Interviewer: The binder covers a mostly helical surface, where methionines lie among polar and charged residues, on a DUF1858 domain-containing protein from Carnobacteriaceae.

The target sequence is: MKEISLNDTVYDTVSKHPEVREVIVGLGFSPLRDDKMLQTAGRMMTLGKAAKQFGISYETIVTTMQNNGFQVKEKHL

The starting minibinder, 87 residues long, is: MSAEERRALNRVRDTILKIKMLLIDLVEQIARLIRVIFVRGGGSPEDQREIAEVLRNIAAAIALIKEYPPELQRQIREYRRVRRASS

Folding the sequences together gives this model.
Amino acid sequence: MKEISLNDTVYDTVSKHPEVREVIVGLGFSPLRDDKMLQTAGRMMTLGKAAKQFGISYETIVTTMQNNGFQVKEKHL
Amino acid sequence: MSAEERRALNRVRDTILKIKMLLIDLVEQIARLIRVIFVRGGGSPEDQREIAEVLRNIAAAIALIKEYPPELQRQIREYRRVRRASS
């Protein structure tokens, strides 16, 4: 099972696992479908920070990532 | 709500979210710049590379922040037109 970190930037996570991009977009991060947004805001934004900004729970992220074959390294936001 | 109206509204919402994300990014890059210069001293070769990187990131964010508000205005006008036509 592949592993991701909520403390990695969205840019780095998508660089390592390109298939995660659509998973992240589906969680409610629709701007990240735009390459310009991924290459700007995505370089500073972590999944943990994005979750707080968009009001997405840790459990929702973990469940969604696990359903897509990714284990989340952290135990909480 | 019609499908056309829904699509037009989603475009407006998506552009607002892009602007929000860029403003947050800009604040974070400025905070990063302050840390490198005033906390770390800014003198090491590593610090100078990070300063250059942060300045590039700020310029890129500003370019998009300048691009999206006119687009948002156009999308809002289109959404209002579509909504009025479907009422």

How do they meet?

Designer: Binder helix 1 makes most of the contacts, and helix 2 adds others around target K36, M37 and T40. All structures and binding effects here come from computation, not measurement. Each trial alters the parent, meaning the best binder so far, and is compared with it.

Interviewer: Binder E67, on helix 2, grazes target K36. What would you expect E67->Q to do to binding?

Designer: Probably weaken it. Q67 has no lasting contact, and binder D25 loses target M44. Removing a negative charge near the lysine may cost some attraction in this parent.

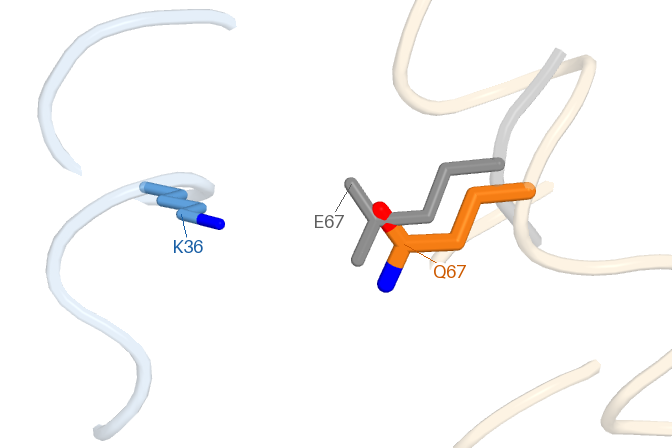
E67->Q beside target K36, with the old side chain gray, the new one orange and target residues blue. In every panel, a dashed line is a polar contact in that particular model; only those that persist from model to model count as bonds in the text.

Interviewer: Binder I24, on helix 1, rests against target Q53. Your verdict on I24->W: tighter, looser or the same?

Designer: Tighter, by prediction. W24 reaches target M44, M45, K49 and Q53. Its broad ring probably buries enough surface to outweigh the lost salt bridge between binder E28 and target K49. This becomes the parent.

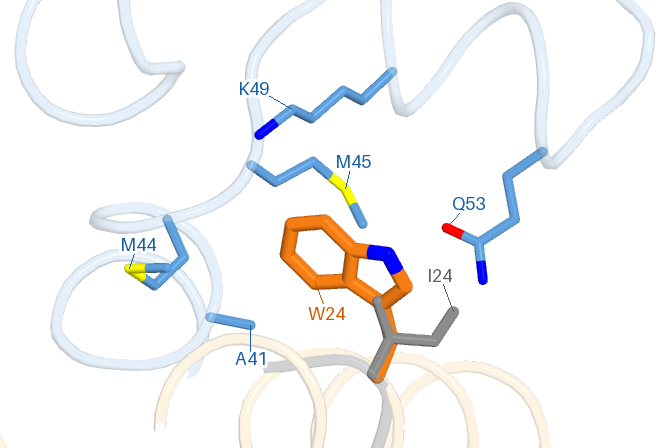
I24->W with target A41, M44, M45, K49 and Q53.

Interviewer: Binder L17 touches target P31 and F54, binder Q29 meets target M44, and binder L64 meets target K36 and T40. Do L17->I, Q29->K and L64->F together make a weaker binder?

Designer: Yes, a far weaker one is predicted. The binder cannot be placed reliably on the target, so there are no contacts to interpret, and no single substitution can be blamed.

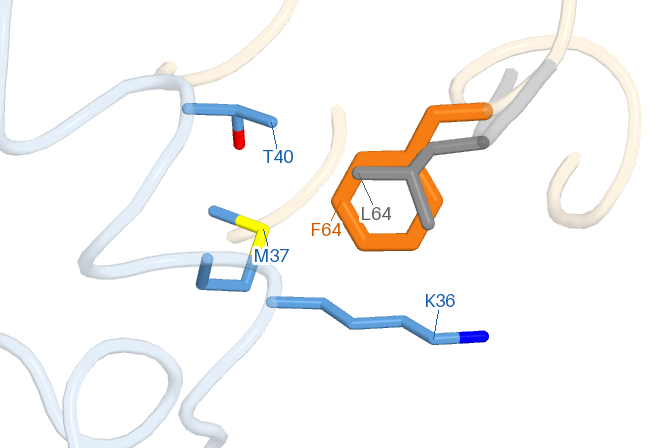
L64->F with target K36, M37 and T40.

Interviewer: Binder D14, on helix 1, hydrogen-bonds to target S30. What should D14->S do to binding, if anything?

Designer: Next to nothing is expected. Serine keeps that hydrogen bond, which suggests the charge is dispensable. The parent retains D14.

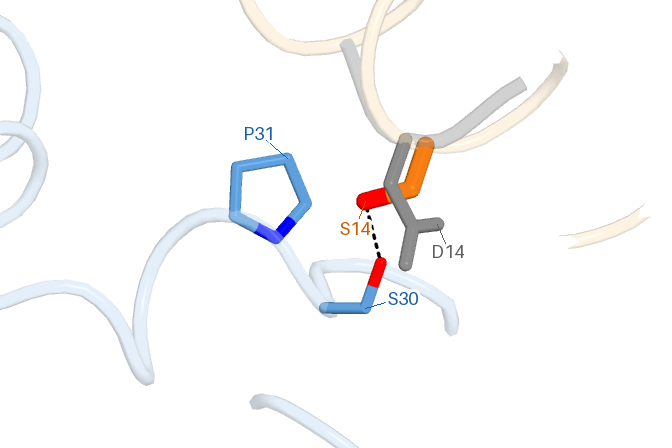
D14->S near target S30 and P31.

Interviewer: Binder A61, on helix 2, has no stable contact with the target. Is A61->I tighter, looser or the same?

Designer: Tighter, as modelled, so it is carried forward. I61 makes no stable contact either, though binder D25 gains a hydrogen bond to the backbone of target A41. The effect may be indirect.

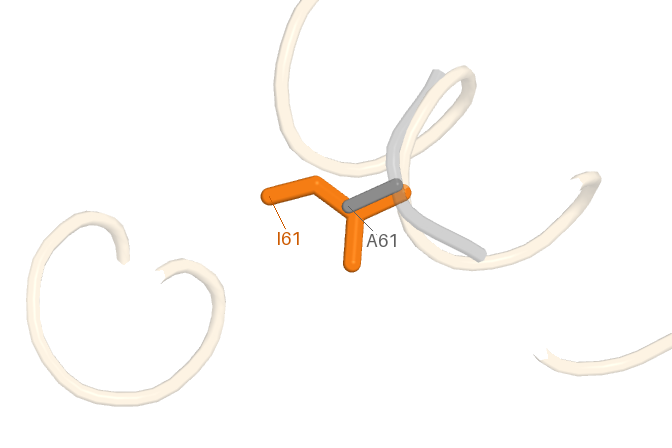
A61->I, with no target residue close enough to draw.

Interviewer: Binder D14 bonds to target S30, binder D25 bonds to target A41 and touches target M44, and binder I61 has no steady partner. Would combining D14->V, D25->V and I61->A weaken binding?

Designer: No, the prediction is stronger, and this becomes the parent, with alanine restored at 61. V25 lies against target A41, M44 and M45, while V14 only brushes target S30 and P31, and A61 grazes target M44. Binder N57 and Y68 gain packing against target M44 and M37 respectively, while binder W24 loses target M44 and binder L64 loses target K36. Valine plausibly suits the methionine patch better than a carboxylate, which is costly to strip of water, but the credit cannot be divided among the substitutions.

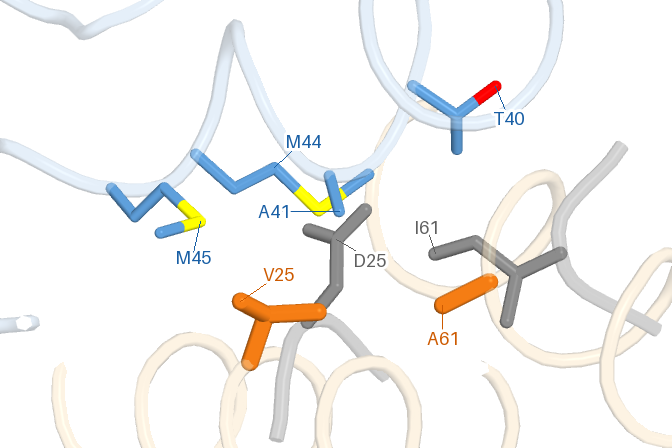
D25->V and I61->A with target T40, A41, M44 and M45.

Interviewer: With binder V25 against target A41, M44 and M45, what do you expect from V25->F?

Designer: I expect weaker binding. F25 trades target M45 for T40. Despite gains at binder V14 and L17, binder W24 loses target Q53, and binder Q29 and N57 lose target M44. The ring may be too bulky for its neighbours to stay seated.

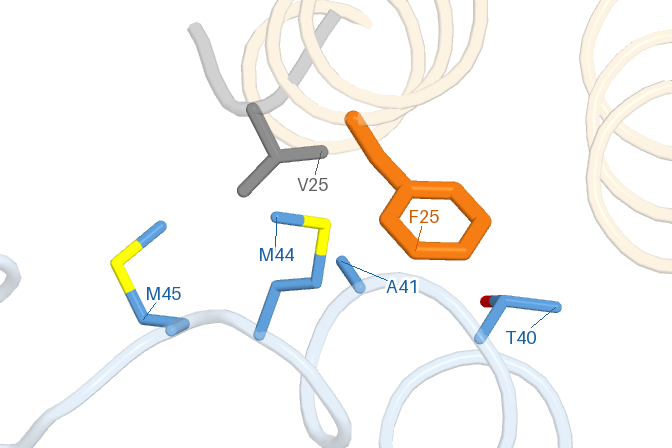
V25->F with target T40, A41, M44 and M45.

Interviewer: Binder M21, on helix 1, nestles among target P31, L32, M37, A41 and M45. What is the verdict on M21->F?

Designer: Looser, in the prediction. F21 reaches target F29 and F54 but gives up target A41 and M45. Flexible methionine probably follows this hollow better than a rigid ring.

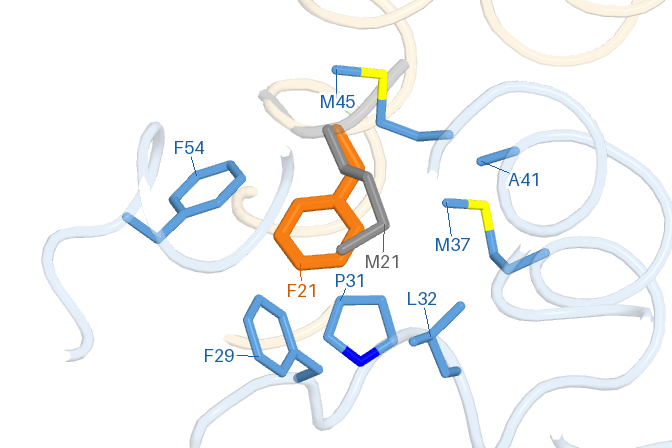
M21->F among target F29, P31, L32, M37, A41, M45 and F54.

Interviewer: In the current parent, binder E67 forms a salt bridge with target K36. Does E67->Q weaken this version?

Designer: Not weaker, just about equivalent as computed. Q67 only skims the lysine, so the bridge seems to add little. The earlier loss with this substitution suggests that its effect depends on the parent.

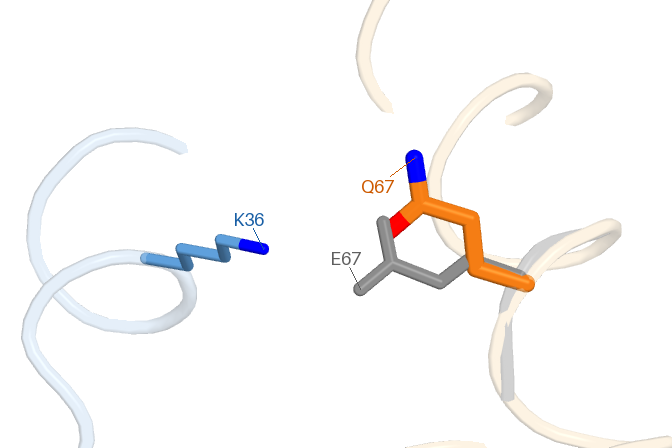
E67->Q beside target K36.

Interviewer: What would E67->I do, starting from that same bridge to target K36?

Designer: Probably nothing to predicted binding. I67 has no lasting target contact. Exposed salt bridges often yield little because water competes for both charges, which may apply here. The parent keeps E67.

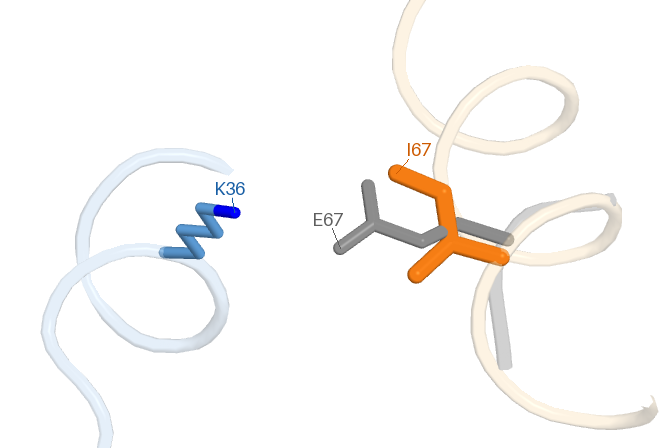
E67->I beside target K36.

Interviewer: Binder L22, on helix 1, leans on target M37. Tighter, looser or the same with L22->Q?

Designer: Looser, as modelled. Q22 keeps that contact and hydrogen-bonds to target T40, but among other shifts, binder M21 and V25 lose target M45. The new bond probably fails to repay placing a polar amide in greasy surroundings.

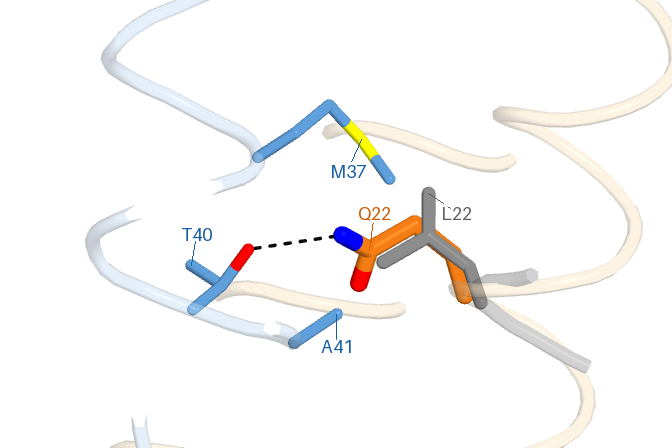
L22->Q with target M37, T40 and A41.

Interviewer: Binder A61 just reaches target M44. I wonder whether A61->G makes a weaker binder.

Designer: It is predicted to be about equivalent, so alanine stays. G61 lightly touches target T40 and M44, and binder L64 picks up target K36 and M37. The alanine methyl apparently contributes little directly.

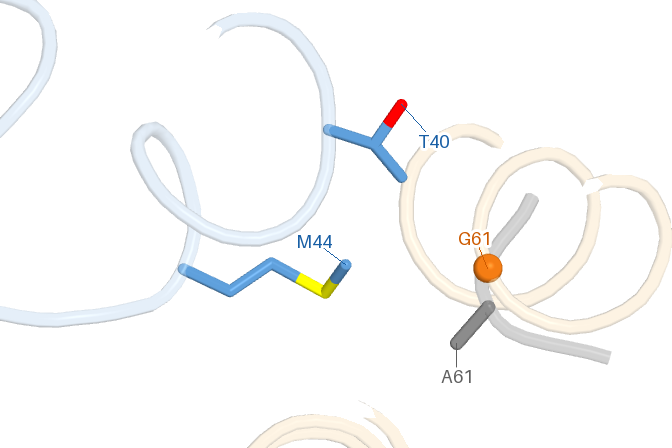
A61->G near target T40 and M44.

Interviewer: Binder N57, on helix 2, sits against target M44. How would you expect N57->V to affect binding?

Designer: I would expect it to weaken. V57 still meets target M44, and binder E28 even regains its bridge to target K49, so the contacts do not explain the loss. Valine branches close to the backbone, which may suit this helix poorly.

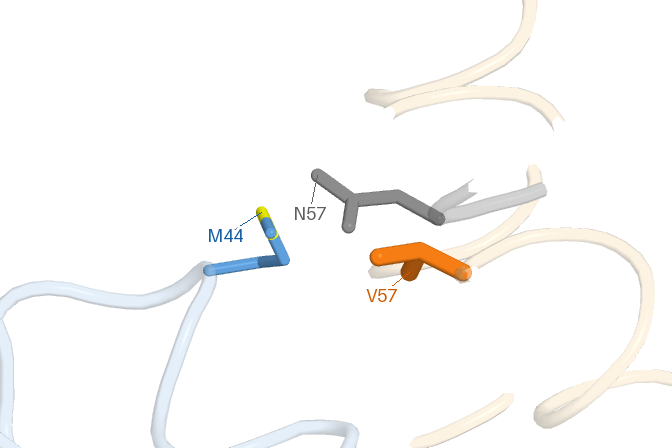
N57->V beside target M44.

Interviewer: Binder W24 now spans target M45, K49, A50, Q53 and F54. Your verdict on W24->T?

Designer: Looser, by computation. Of those partners, threonine keeps only target Q53, much like the original isoleucine. That supports the idea that the large ring earns its place through coverage.

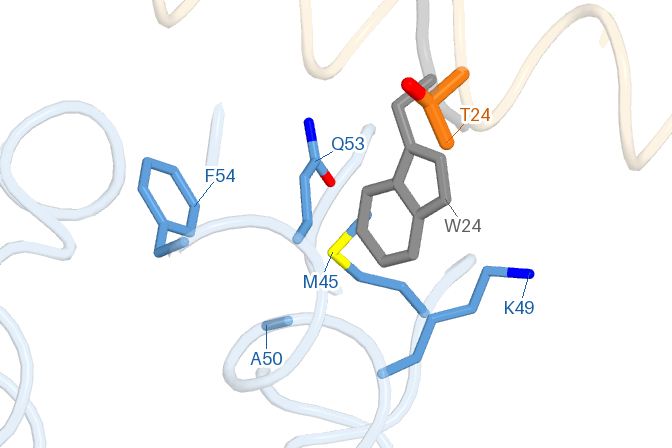
W24->T with target M45, K49, A50, Q53 and F54.

Interviewer: Binder W24 covers that same patch, binder V14 brushes target S30 and P31, and binder V25 meets target A41, M44 and M45. Do V14->H, W24->H and V25->M together weaken binding?

Designer: Yes, weaker binding is predicted. H14 and M25 keep their predecessors' contacts, while H24 retains only target Q53, adding a hydrogen bond to it. Lost tryptophan coverage is a plausible cause, though this trial does not isolate it.

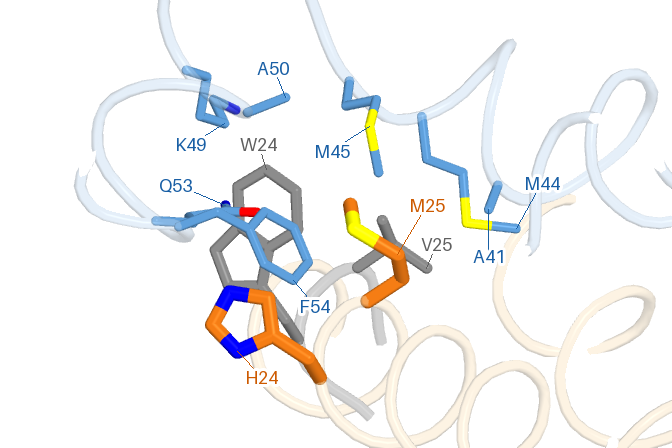
V25->M and W24->H with target A41, M44, M45, K49, A50, Q53 and F54.

Interviewer: Binder L64, on helix 2, rests on target T40. What do you expect L64->W to do?

Designer: Weaken binding greatly, according to the prediction. W64 touches target K36 and T40, and binder E67 loses its salt bridge. Losing that bridge costs little in other trials on this parent, so crowding by the ring is the likelier reason.

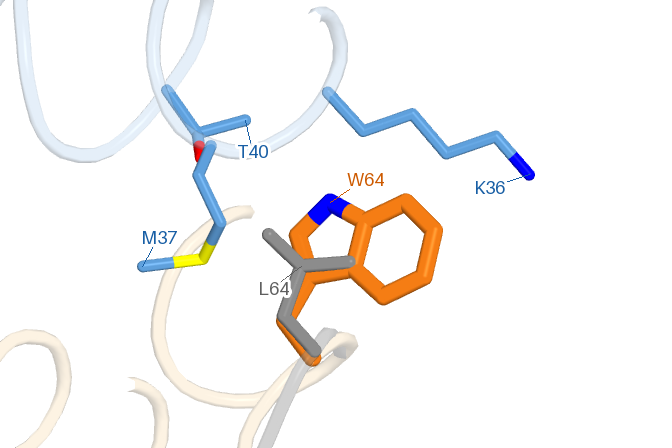
L64->W with target K36, M37 and T40.

Interviewer: Back to binder N57, against target M44. Is N57->I tighter, looser or the same?

Designer: Far looser, as computed. I57 still touches target M44, and binder V25 loses target M45, though other helix 1 residues gain contacts. That hardly explains so large a drop. Isoleucine branches like valine, so this site may dislike that shape or need asparagine's polarity.

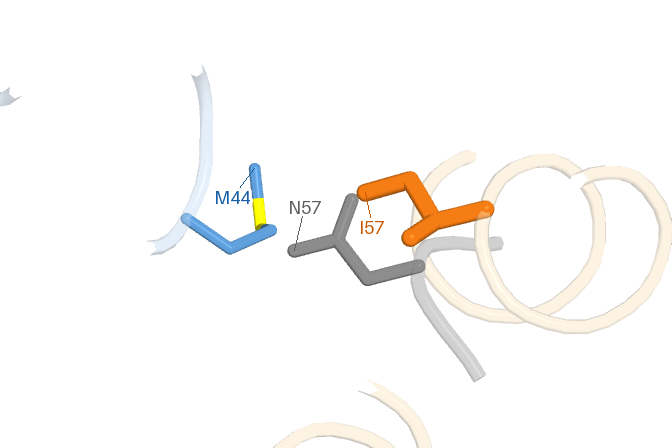
N57->I beside target M44.

Interviewer: Binder L55, on helix 2, makes no persistent target contact. Does L55->I give a weaker binder?

Designer: No, roughly an equivalent one in the model, and it is not kept. I55 also stays off the target, while binder L64 gains target K36. A conservative substitution away from the interface probably disturbs little.

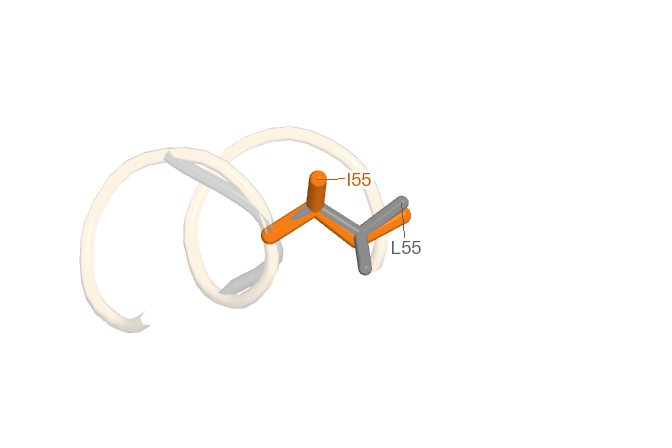
L55->I, with no target residue close enough to draw.

Interviewer: Which design is best overall?

Designer: The one carrying D14->V, I24->W and D25->V. It is predicted to bind far better than the start, with a confidently modelled interface.

Its sequence is: MSAEERRALNRVRVTILKIKMLLWVLVEQIARLIRVIFVRGGGSPEDQREIAEVLRNIAAAIALIKEYPPELQRQIREYRRVRRASS

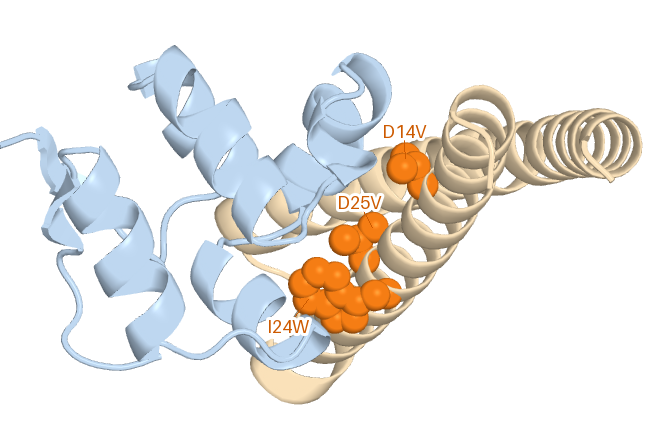
The whole final complex, with the target pale blue, the binder pale orange and the side chains that differ from the start as orange spheres.

Interviewer: What does this target want from a binder?

Designer: The predictions favor a closely fitted nonpolar face on binder helix 1. That means flexible M21 in the hollow around target L32 and M37, nonpolar L22 against target M37, and broad W24 across target M45, K49, A50, Q53 and F54. Compact V25 suits target A41, M44 and M45, although its benefit over aspartate appears only alongside other substitutions. Binder K18 bridges to target D34 and binder Y68 rests on target M37, but neither is tested.

On binder helix 2, the predictions favor keeping N57 against target M44 and L64 against target T40. Binder positions 14, 55 and 61 tolerate some change, as does 67 in the final design. The predictions argue against aromatic bulk at binder positions 21, 25 and 64, a polar amide at 22, a smaller side chain at 24, and valine or isoleucine at 57.